# Fitting a minibinder to a strand and helix of SpoVG

This site on septation protein SpoVG from Rhodospirillales posed a mixed chemical problem. An exposed strand offered backbone hydrogen bonds, while the helix beside it interspersed small nonpolar side chains with acidic ones. The binder, an 82-residue miniprotein, had to suit both surfaces at once.

Target sequence: MDTASVTVTTVSIIHVKNAGKLRALADVEAVFDGVVMIIQGVQVRADGKSTEVSLPTYRAPDGSWRPAIILPDEIKEAISDTVIAAGLEAGILRVKEESLAEQCMKAEPDPR

Starting binder: NEEEKKKRRRRLRQRLSHKHKDVFFTMDVDLTKDANGLLVDLDVEIEGKPSKKRRRRLERIAMIILRRRVRRFLRKVKEEEQ

Here is the predicted structure of the unmutated complex.
């Protein structure tokens, strides 16, 4: 889908200590086309170079870990953004500021 | 016309919201890529009364998130052109 309209909100975020790369657990409210979902247990992993946000999983009877929820990529990206914003404001996450030159090399031409 | 036909509209609308200590931050990002270039429409709303320091931090966070959105958007446009 080339066009998506979704509102996502981090409703809680907790700092996880002593769990390796796992830094936070977040609960997210997603409103899509009037439908409200609460997605609990969104995971934030960071190692100083990258930050990864993962949707919750469950343990299947065969011992494997499986997704608890399956969402379109655009919704997953929106969730990632709101959770990262919340983590940054809470001081749980830190992001290295990029120079303007680096931004220009990674982004396409000027906004209009 | 052919120019309109060749405009590959890549439109992404996304609203980010988070609430922390009685301040509600909403960021609405509208990205469009066509033959003329990239259009970025950013609307940031901050409800509540944050301190000047907190407002600056929220604005910096908004820019970080915008850069992430633009980077992902342009990467997707590039992948589809291949």

All structures and binding outcomes described here were predicted by computer, and none was measured in an assay. Each mutant was built from the best design so far, called the baseline, and compared with it.

## 1. Isoleucine 61 to valine, arginine 67 to lysine

Carrying isoleucine 61 to valine and arginine 67 to lysine, the binder was predicted to attach about as firmly as before. Both positions lay in its second helix. Valine, one carbon smaller, still reached target Ala85, Leu88 and Glu89, while Lys67 met target Leu100 where arginine had lacked a stable partner. These conservative changes brought no net benefit, and neither was kept.

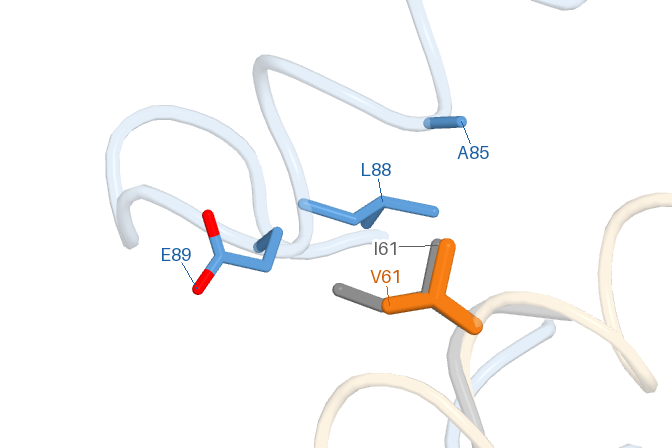
Isoleucine 61 to valine, with the old side chain gray, the new one orange, and target Ala85, Leu88 and Glu89 blue. Each close-up shows one of several predicted models, with close polar atoms joined by dashes; some don't hold up in repeat predictions, and the text doesn't count them.

## 2. Glutamine 14 to valine

The glutamine 14 to valine mutant was computed to bind more strongly than the baseline. On the binder's first strand, glutamine had only grazed target Val6 and Ala78. Valine settled against Ala78, the binder shifted, and its Ile64 reached target Val95. A nonpolar side chain that favors strands probably suited these nonpolar neighbors better than an amide did. This mutant became the baseline.

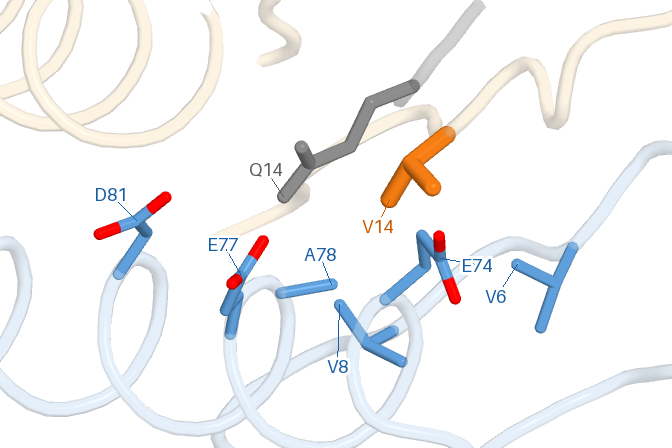
Glutamine 14 to valine, with target Val6, Val8, Glu74, Glu77, Ala78 and Asp81.

## 3. Histidine 18 to phenylalanine

The prediction was that histidine 18 to phenylalanine strengthened binding greatly. Farther along the first strand, histidine had rested on target Ala86 and Glu89. Phenylalanine kept both and added target Thr10 and Ala85, spanning strand and helix. The binder shifted again, bringing its Leu12 against target Ser5 and Val6. A ring with no polar atoms to bury plausibly matched this methyl-rich patch. Phe18 joined Val14 in the baseline.

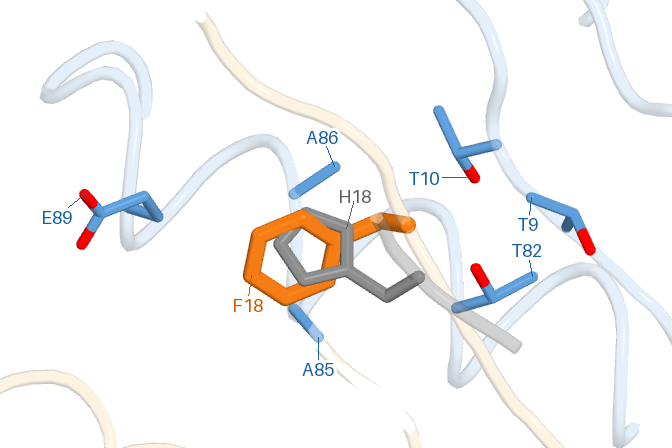
Histidine 18 to phenylalanine, with target Thr9, Thr10, Thr82, Ala85, Ala86 and Glu89.

## 4. Leucine 39 to aspartate

With leucine 39 to aspartate, the binder was expected to hold less firmly. Neither side chain at this third-strand position made a lasting contact with the target. Elsewhere, binder Leu12 left target Ala4, Ser5 and Val6, but nothing at the mutated position explained the decline. The baseline stood.

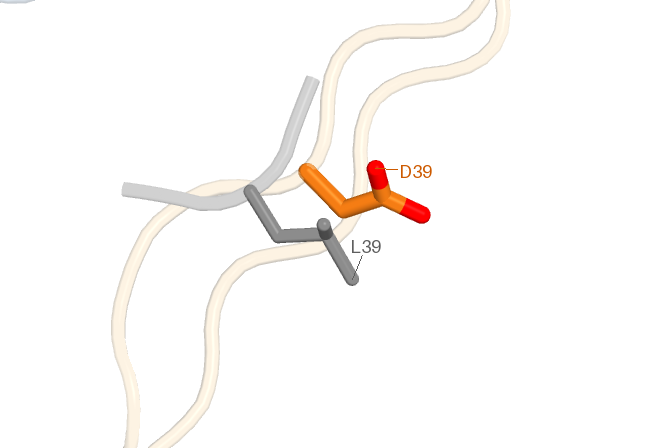
Leucine 39 to aspartate, with no target residue near enough to draw.

## 5. Phenylalanine 18 to asparagine

When phenylalanine 18 to asparagine was assessed, modelled binding fell far below the baseline. Asparagine retained target Ala86 but gave up Thr10, Ala85 and Glu89. The binder moved, and a new salt bridge from its Arg60 to target Glu97 did not compensate. The small polar amide apparently could not replace the ring's broad nonpolar surface, so Phe18 stayed.

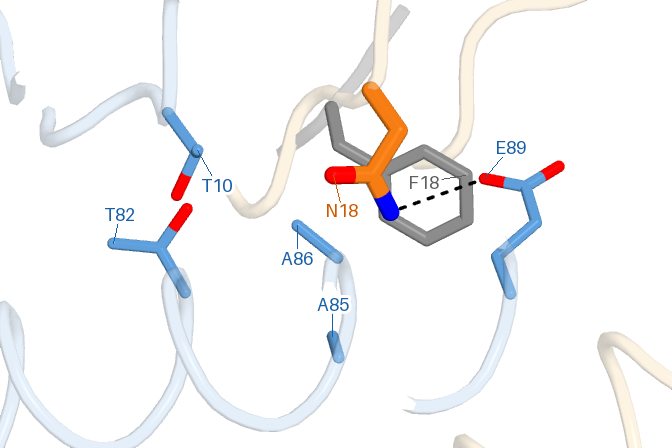
Phenylalanine 18 to asparagine, with the old binder overlaid on the new pose beside target Thr10, Thr82, Ala85, Ala86 and Glu89.

## 6. Valine 14 to arginine

Valine 14 to arginine was predicted to weaken binding sharply. Arginine formed a salt bridge with target Glu74 but abandoned valine's contacts with target Val6 and Ala78. Surface charge pairs compete with water, and this one was probably worth less than the nonpolar packing it replaced. Val14 was retained.

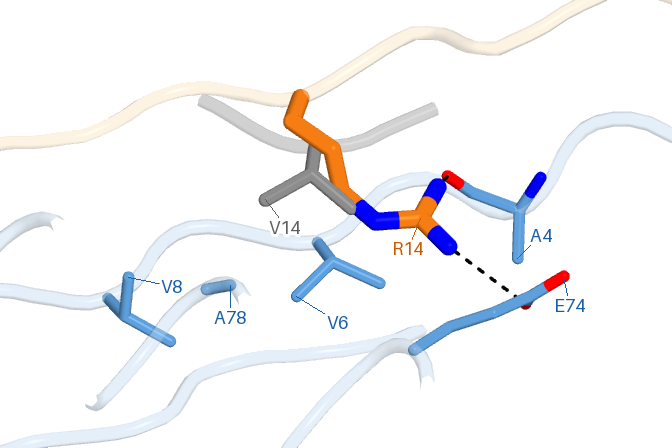
Valine 14 to arginine, with target Ala4, Val6, Val8, Glu74 and Ala78.

## 7. Arginine 15 to asparagine, arginine 57 to asparagine

Carrying arginine 15 to asparagine and arginine 57 to asparagine, the binder was computed to attach far less firmly. On the first strand, Asn15 preserved the backbone hydrogen bonds to target Val6 and Val8 and the contact with Thr7. On the second helix, Asn57 hardly reached target Glu89, against which arginine had lain. Either that shorter reach or asparagine's poor suitability for strands could have mattered, but the two mutations were not tested separately. Both were dropped.

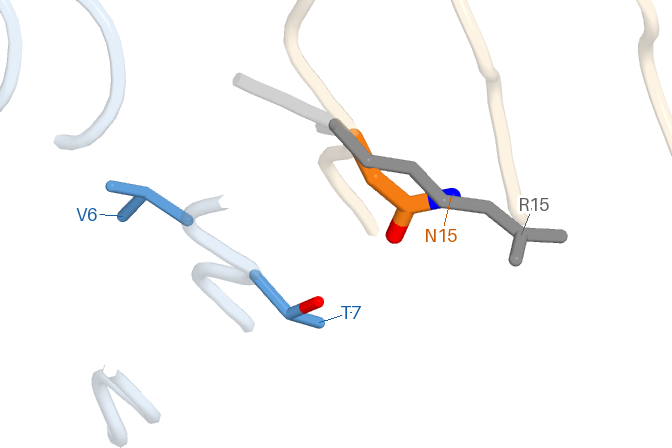
Arginine 15 to asparagine, with target Val6 and Thr7.

## 8. Arginine 68 to histidine

The arginine 68 to histidine mutant showed much weaker predicted binding than the baseline. From the second helix, arginine had made a hydrogen bond to target Ser80 and a salt bridge to Asp81. Histidine, shorter and mostly uncharged, sustained neither. That loss likely outweighed a new salt bridge between binder Arg69 and target Glu77, and Arg68 stayed.

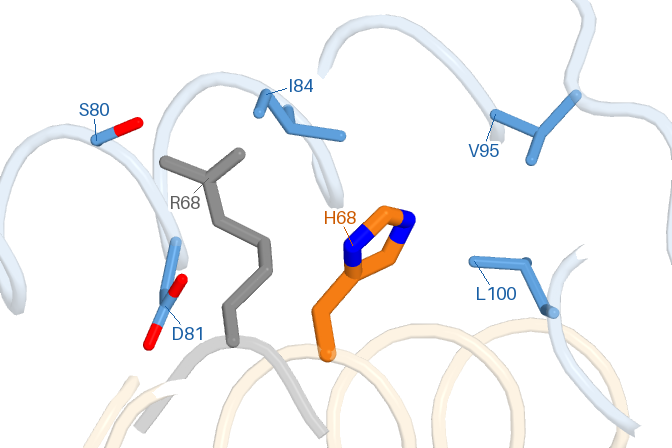
Arginine 68 to histidine, with target Ser80, Asp81, Ile84, Val95 and Leu100.

## 9. Leucine 39 to aspartate, arginine 69 to isoleucine

Together, leucine 39 to aspartate and arginine 69 to isoleucine were expected to strengthen binding. Asp39 remained away from the target. On the second helix, Ile69 lay against target Asp81, replacing arginine's salt bridge, while binder Leu16 gained target Thr82 and binder Ile65 gained target Ile84.

Because Asp39 alone had hurt the same baseline, the gain most likely came from Ile69, perhaps through closer packing nearby. The Leu12 contacts disappeared here as they had in mutants 4 to 8, so their loss was a poor explanation for those setbacks. Both mutations entered the baseline.

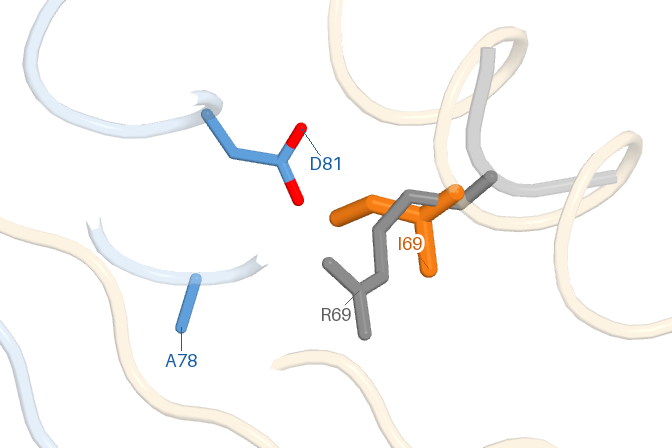
Arginine 69 to isoleucine, with target Ala78 and Asp81.

## 10. Threonine 26 to isoleucine

With threonine 26 to isoleucine, the binder was modelled as holding with about equal firmness. This second-strand position had no persistent target partner before or after, so the added nonpolar surface presumably had nothing to engage. Binder Ser17 gained a hydrogen bond to target Thr9 as binder Phe24 lost touch with that residue. The mutation was not kept.

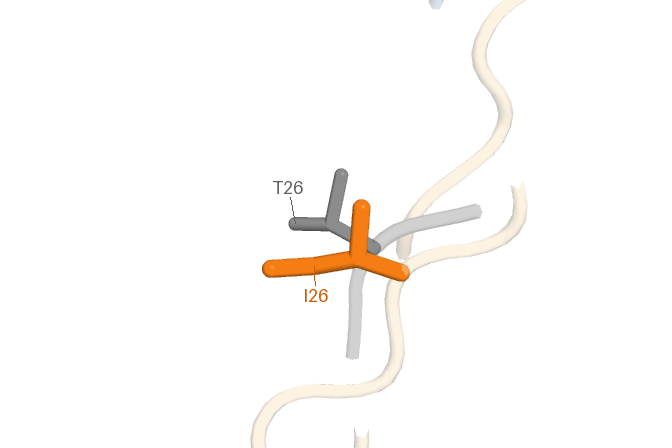
Threonine 26 to isoleucine, with no target residue within drawing range.

## 11. Valine 14 to leucine, phenylalanine 24 to glutamine

The mutant combining valine 14 to leucine with phenylalanine 24 to glutamine was predicted to bind about as strongly as the baseline. Leu14 touched target Val6 and Ala78, whereas valine in this baseline reached only Val6. On the second strand, Gln24 lost the ring's contact with target Thr9. The changes may have offset each other, or each may have mattered little. Neither was carried forward.

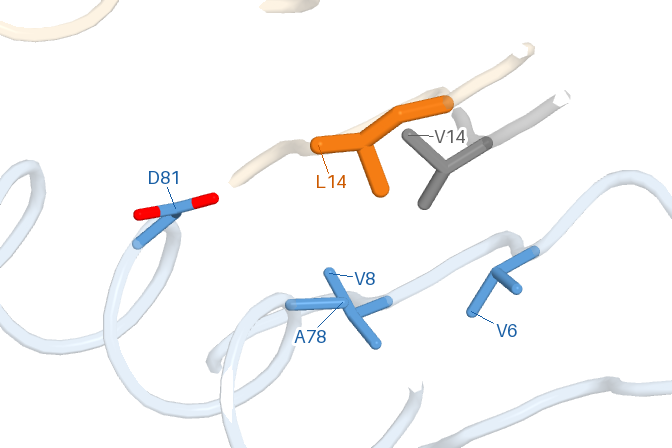
Valine 14 to leucine, with target Val6, Val8, Ala78 and Asp81.

## 12. Lysine 7 to arginine

Lysine 7 to arginine left computed binding essentially unchanged. The mutation preserved a positive charge in the binder's first helix, where neither side chain engaged the target. An added contact between binder Ile65 and target Asp81 brought no evident advantage, and the baseline stood.

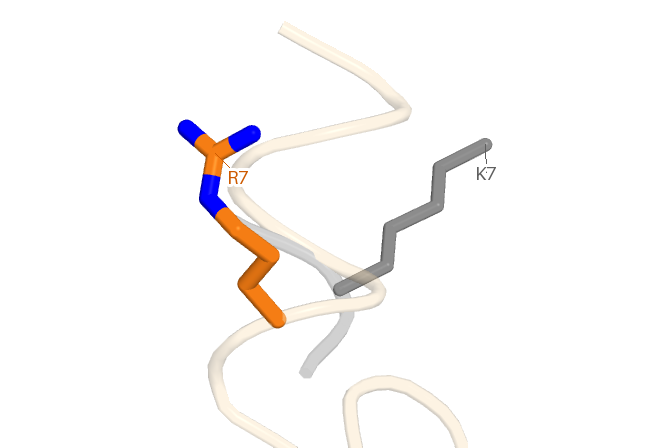
Lysine 7 to arginine, with the old binder superimposed on the new pose and no target residue close enough to show.

## 13. Arginine 9 to glutamate, isoleucine 69 to threonine

Carrying arginine 9 to glutamate and isoleucine 69 to threonine, the binder was predicted to attach less firmly. Position 9, in a loop, had no stable target contact with either charge. Thr69 replaced isoleucine's packing against target Asp81 with a hydrogen bond. Losing nonpolar bulk may have hurt, as may making the binder less positive toward an acidic site, but the pairing left the cause open. Both mutations were discarded.

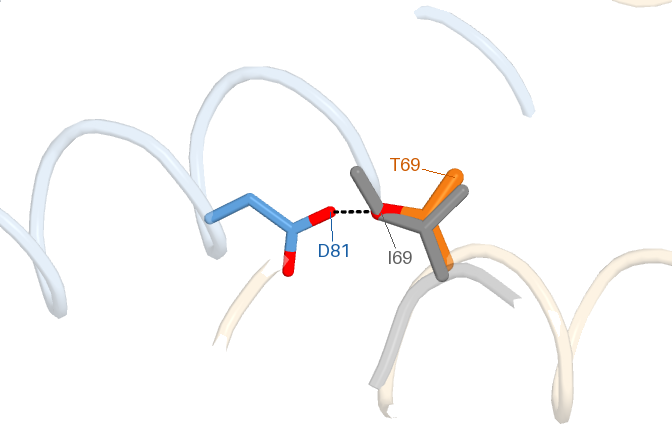
Isoleucine 69 to threonine, with target Asp81.

## 14. Lysine 33 to methionine

On assessment, the lysine 33 to methionine mutant roughly matched the baseline in modelled binding. Neither side chain at this second-strand position held on to the target. Elsewhere, binder Ile65 gained target Asp81, and binder Arg57 lost its salt bridge to target Glu89, suggesting that this bridge was not essential. Lys33 remained.

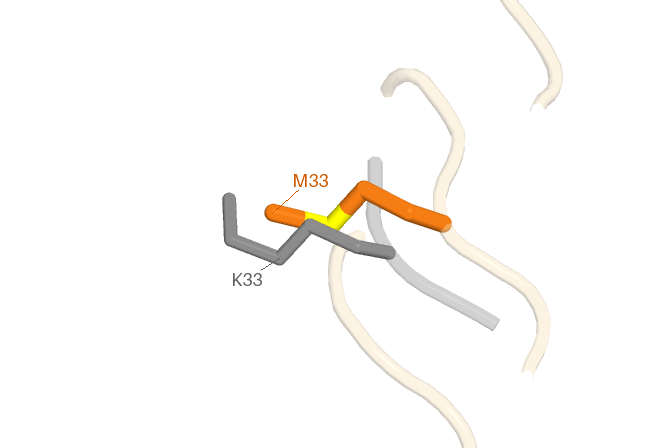
Lysine 33 to methionine, with no target residue near enough to appear.

## 15. Phenylalanine 18 to tyrosine

The prediction for phenylalanine 18 to tyrosine was a large loss of binding. Tyrosine touched the same target residues, Thr10, Ala85, Ala86 and Glu89, so the contacts alone did not explain it. Its extra hydroxyl may have crowded the site or been stripped of water without finding a hydrogen-bond partner. The baseline kept phenylalanine.

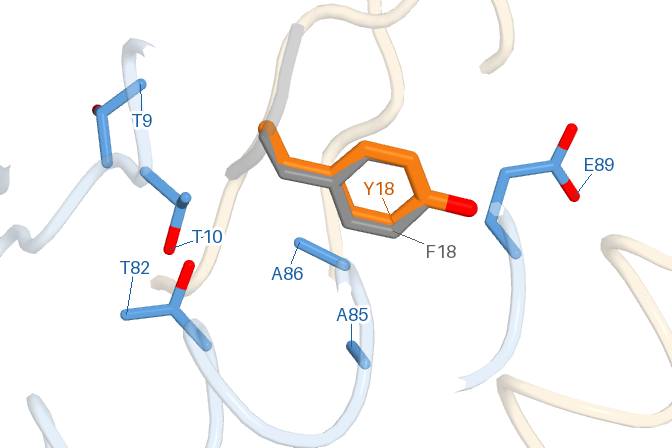
Phenylalanine 18 to tyrosine, with target Thr9, Thr10, Thr82, Ala85, Ala86 and Glu89.

## 16. Phenylalanine 18 to glutamine

With phenylalanine 18 to glutamine, the binder was expected to hold far less firmly. Glutamine touched target Ala86 and hydrogen-bonded to its backbone, but lost target Thr10, Ala85 and Glu89. Neighboring binder Lys19 also lost its backbone hydrogen bond to target Thr10. The nonpolar ring thus seemed both to cover this patch and to support the adjacent strand pairing. The mutation was rejected.

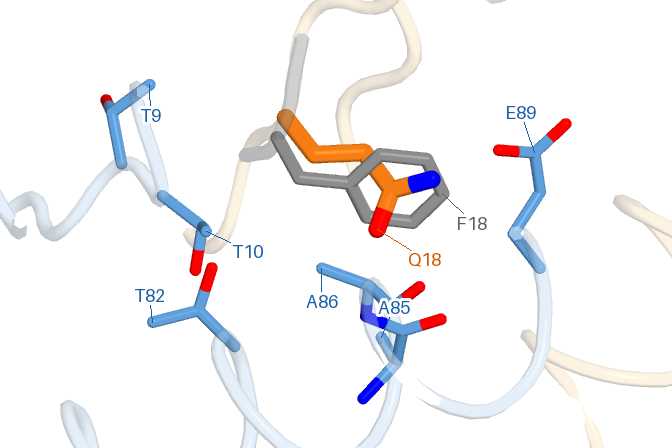
Phenylalanine 18 to glutamine, with target Thr9, Thr10, Thr82, Ala85, Ala86 and Glu89.

## The final design

The best design was mutant 9, which carried glutamine 14 to valine, histidine 18 to phenylalanine, leucine 39 to aspartate and arginine 69 to isoleucine. Its predicted binding was far better than that of the starting binder, and its interface was modelled with confidence.

Final binder: NEEEKKKRRRRLRVRLSFKHKDVFFTMDVDLTKDANGLDVDLDVEIEGKPSKKRRRRLERIAMIILRRIVRRFLRKVKEEEQ

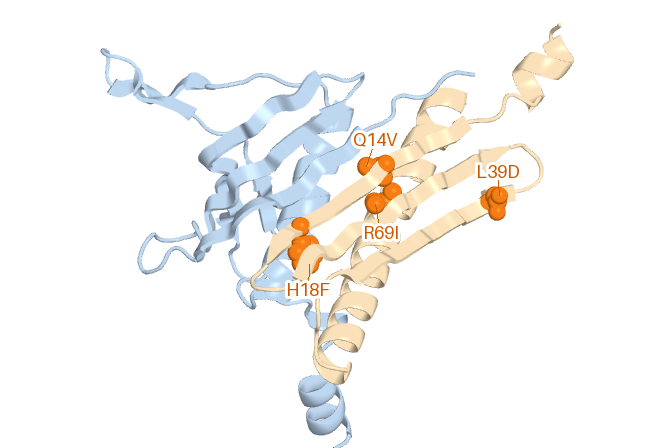
The whole final complex, with the target pale blue, the binder pale orange, and side chains that differ from the start as orange spheres.

## What this target wanted from a binder

The predictions favored a binder strand paired with the target's own, with Arg15, Ser17 and Lys19 making backbone hydrogen bonds to target Val6, Val8 and Thr10. Along that binder strand, position 18 had the clearest preference: phenylalanine, spanning target Thr10, Ala85, Ala86 and Glu89, far outperformed histidine, asparagine, glutamine and even tyrosine. Position 14 favored an aliphatic side chain near target Val6, with valine beating glutamine and arginine, and leucine tolerated in a double mutant.

On the binder's second helix, the favored design laid Ile61, Ile64 and Ile65 over nonpolar target residues and preferred isoleucine to arginine at position 69. Arg68, reaching target Ser80 and Asp81, was worth preserving. Binder Arg54, Arg57, Arg72 and Lys76 also paired with target acids, although none was tested alone.

The predictions argued against polar groups at binder positions 14 and 18, histidine at 68, and replacing Arg15 and Arg57 together with asparagine. Single mutations away from the interface offered no gain, and Asp39 was probably just a passenger. Where a mutation traded nonpolar packing for a new salt bridge or hydrogen bond, the predictions favored the design that kept the packing.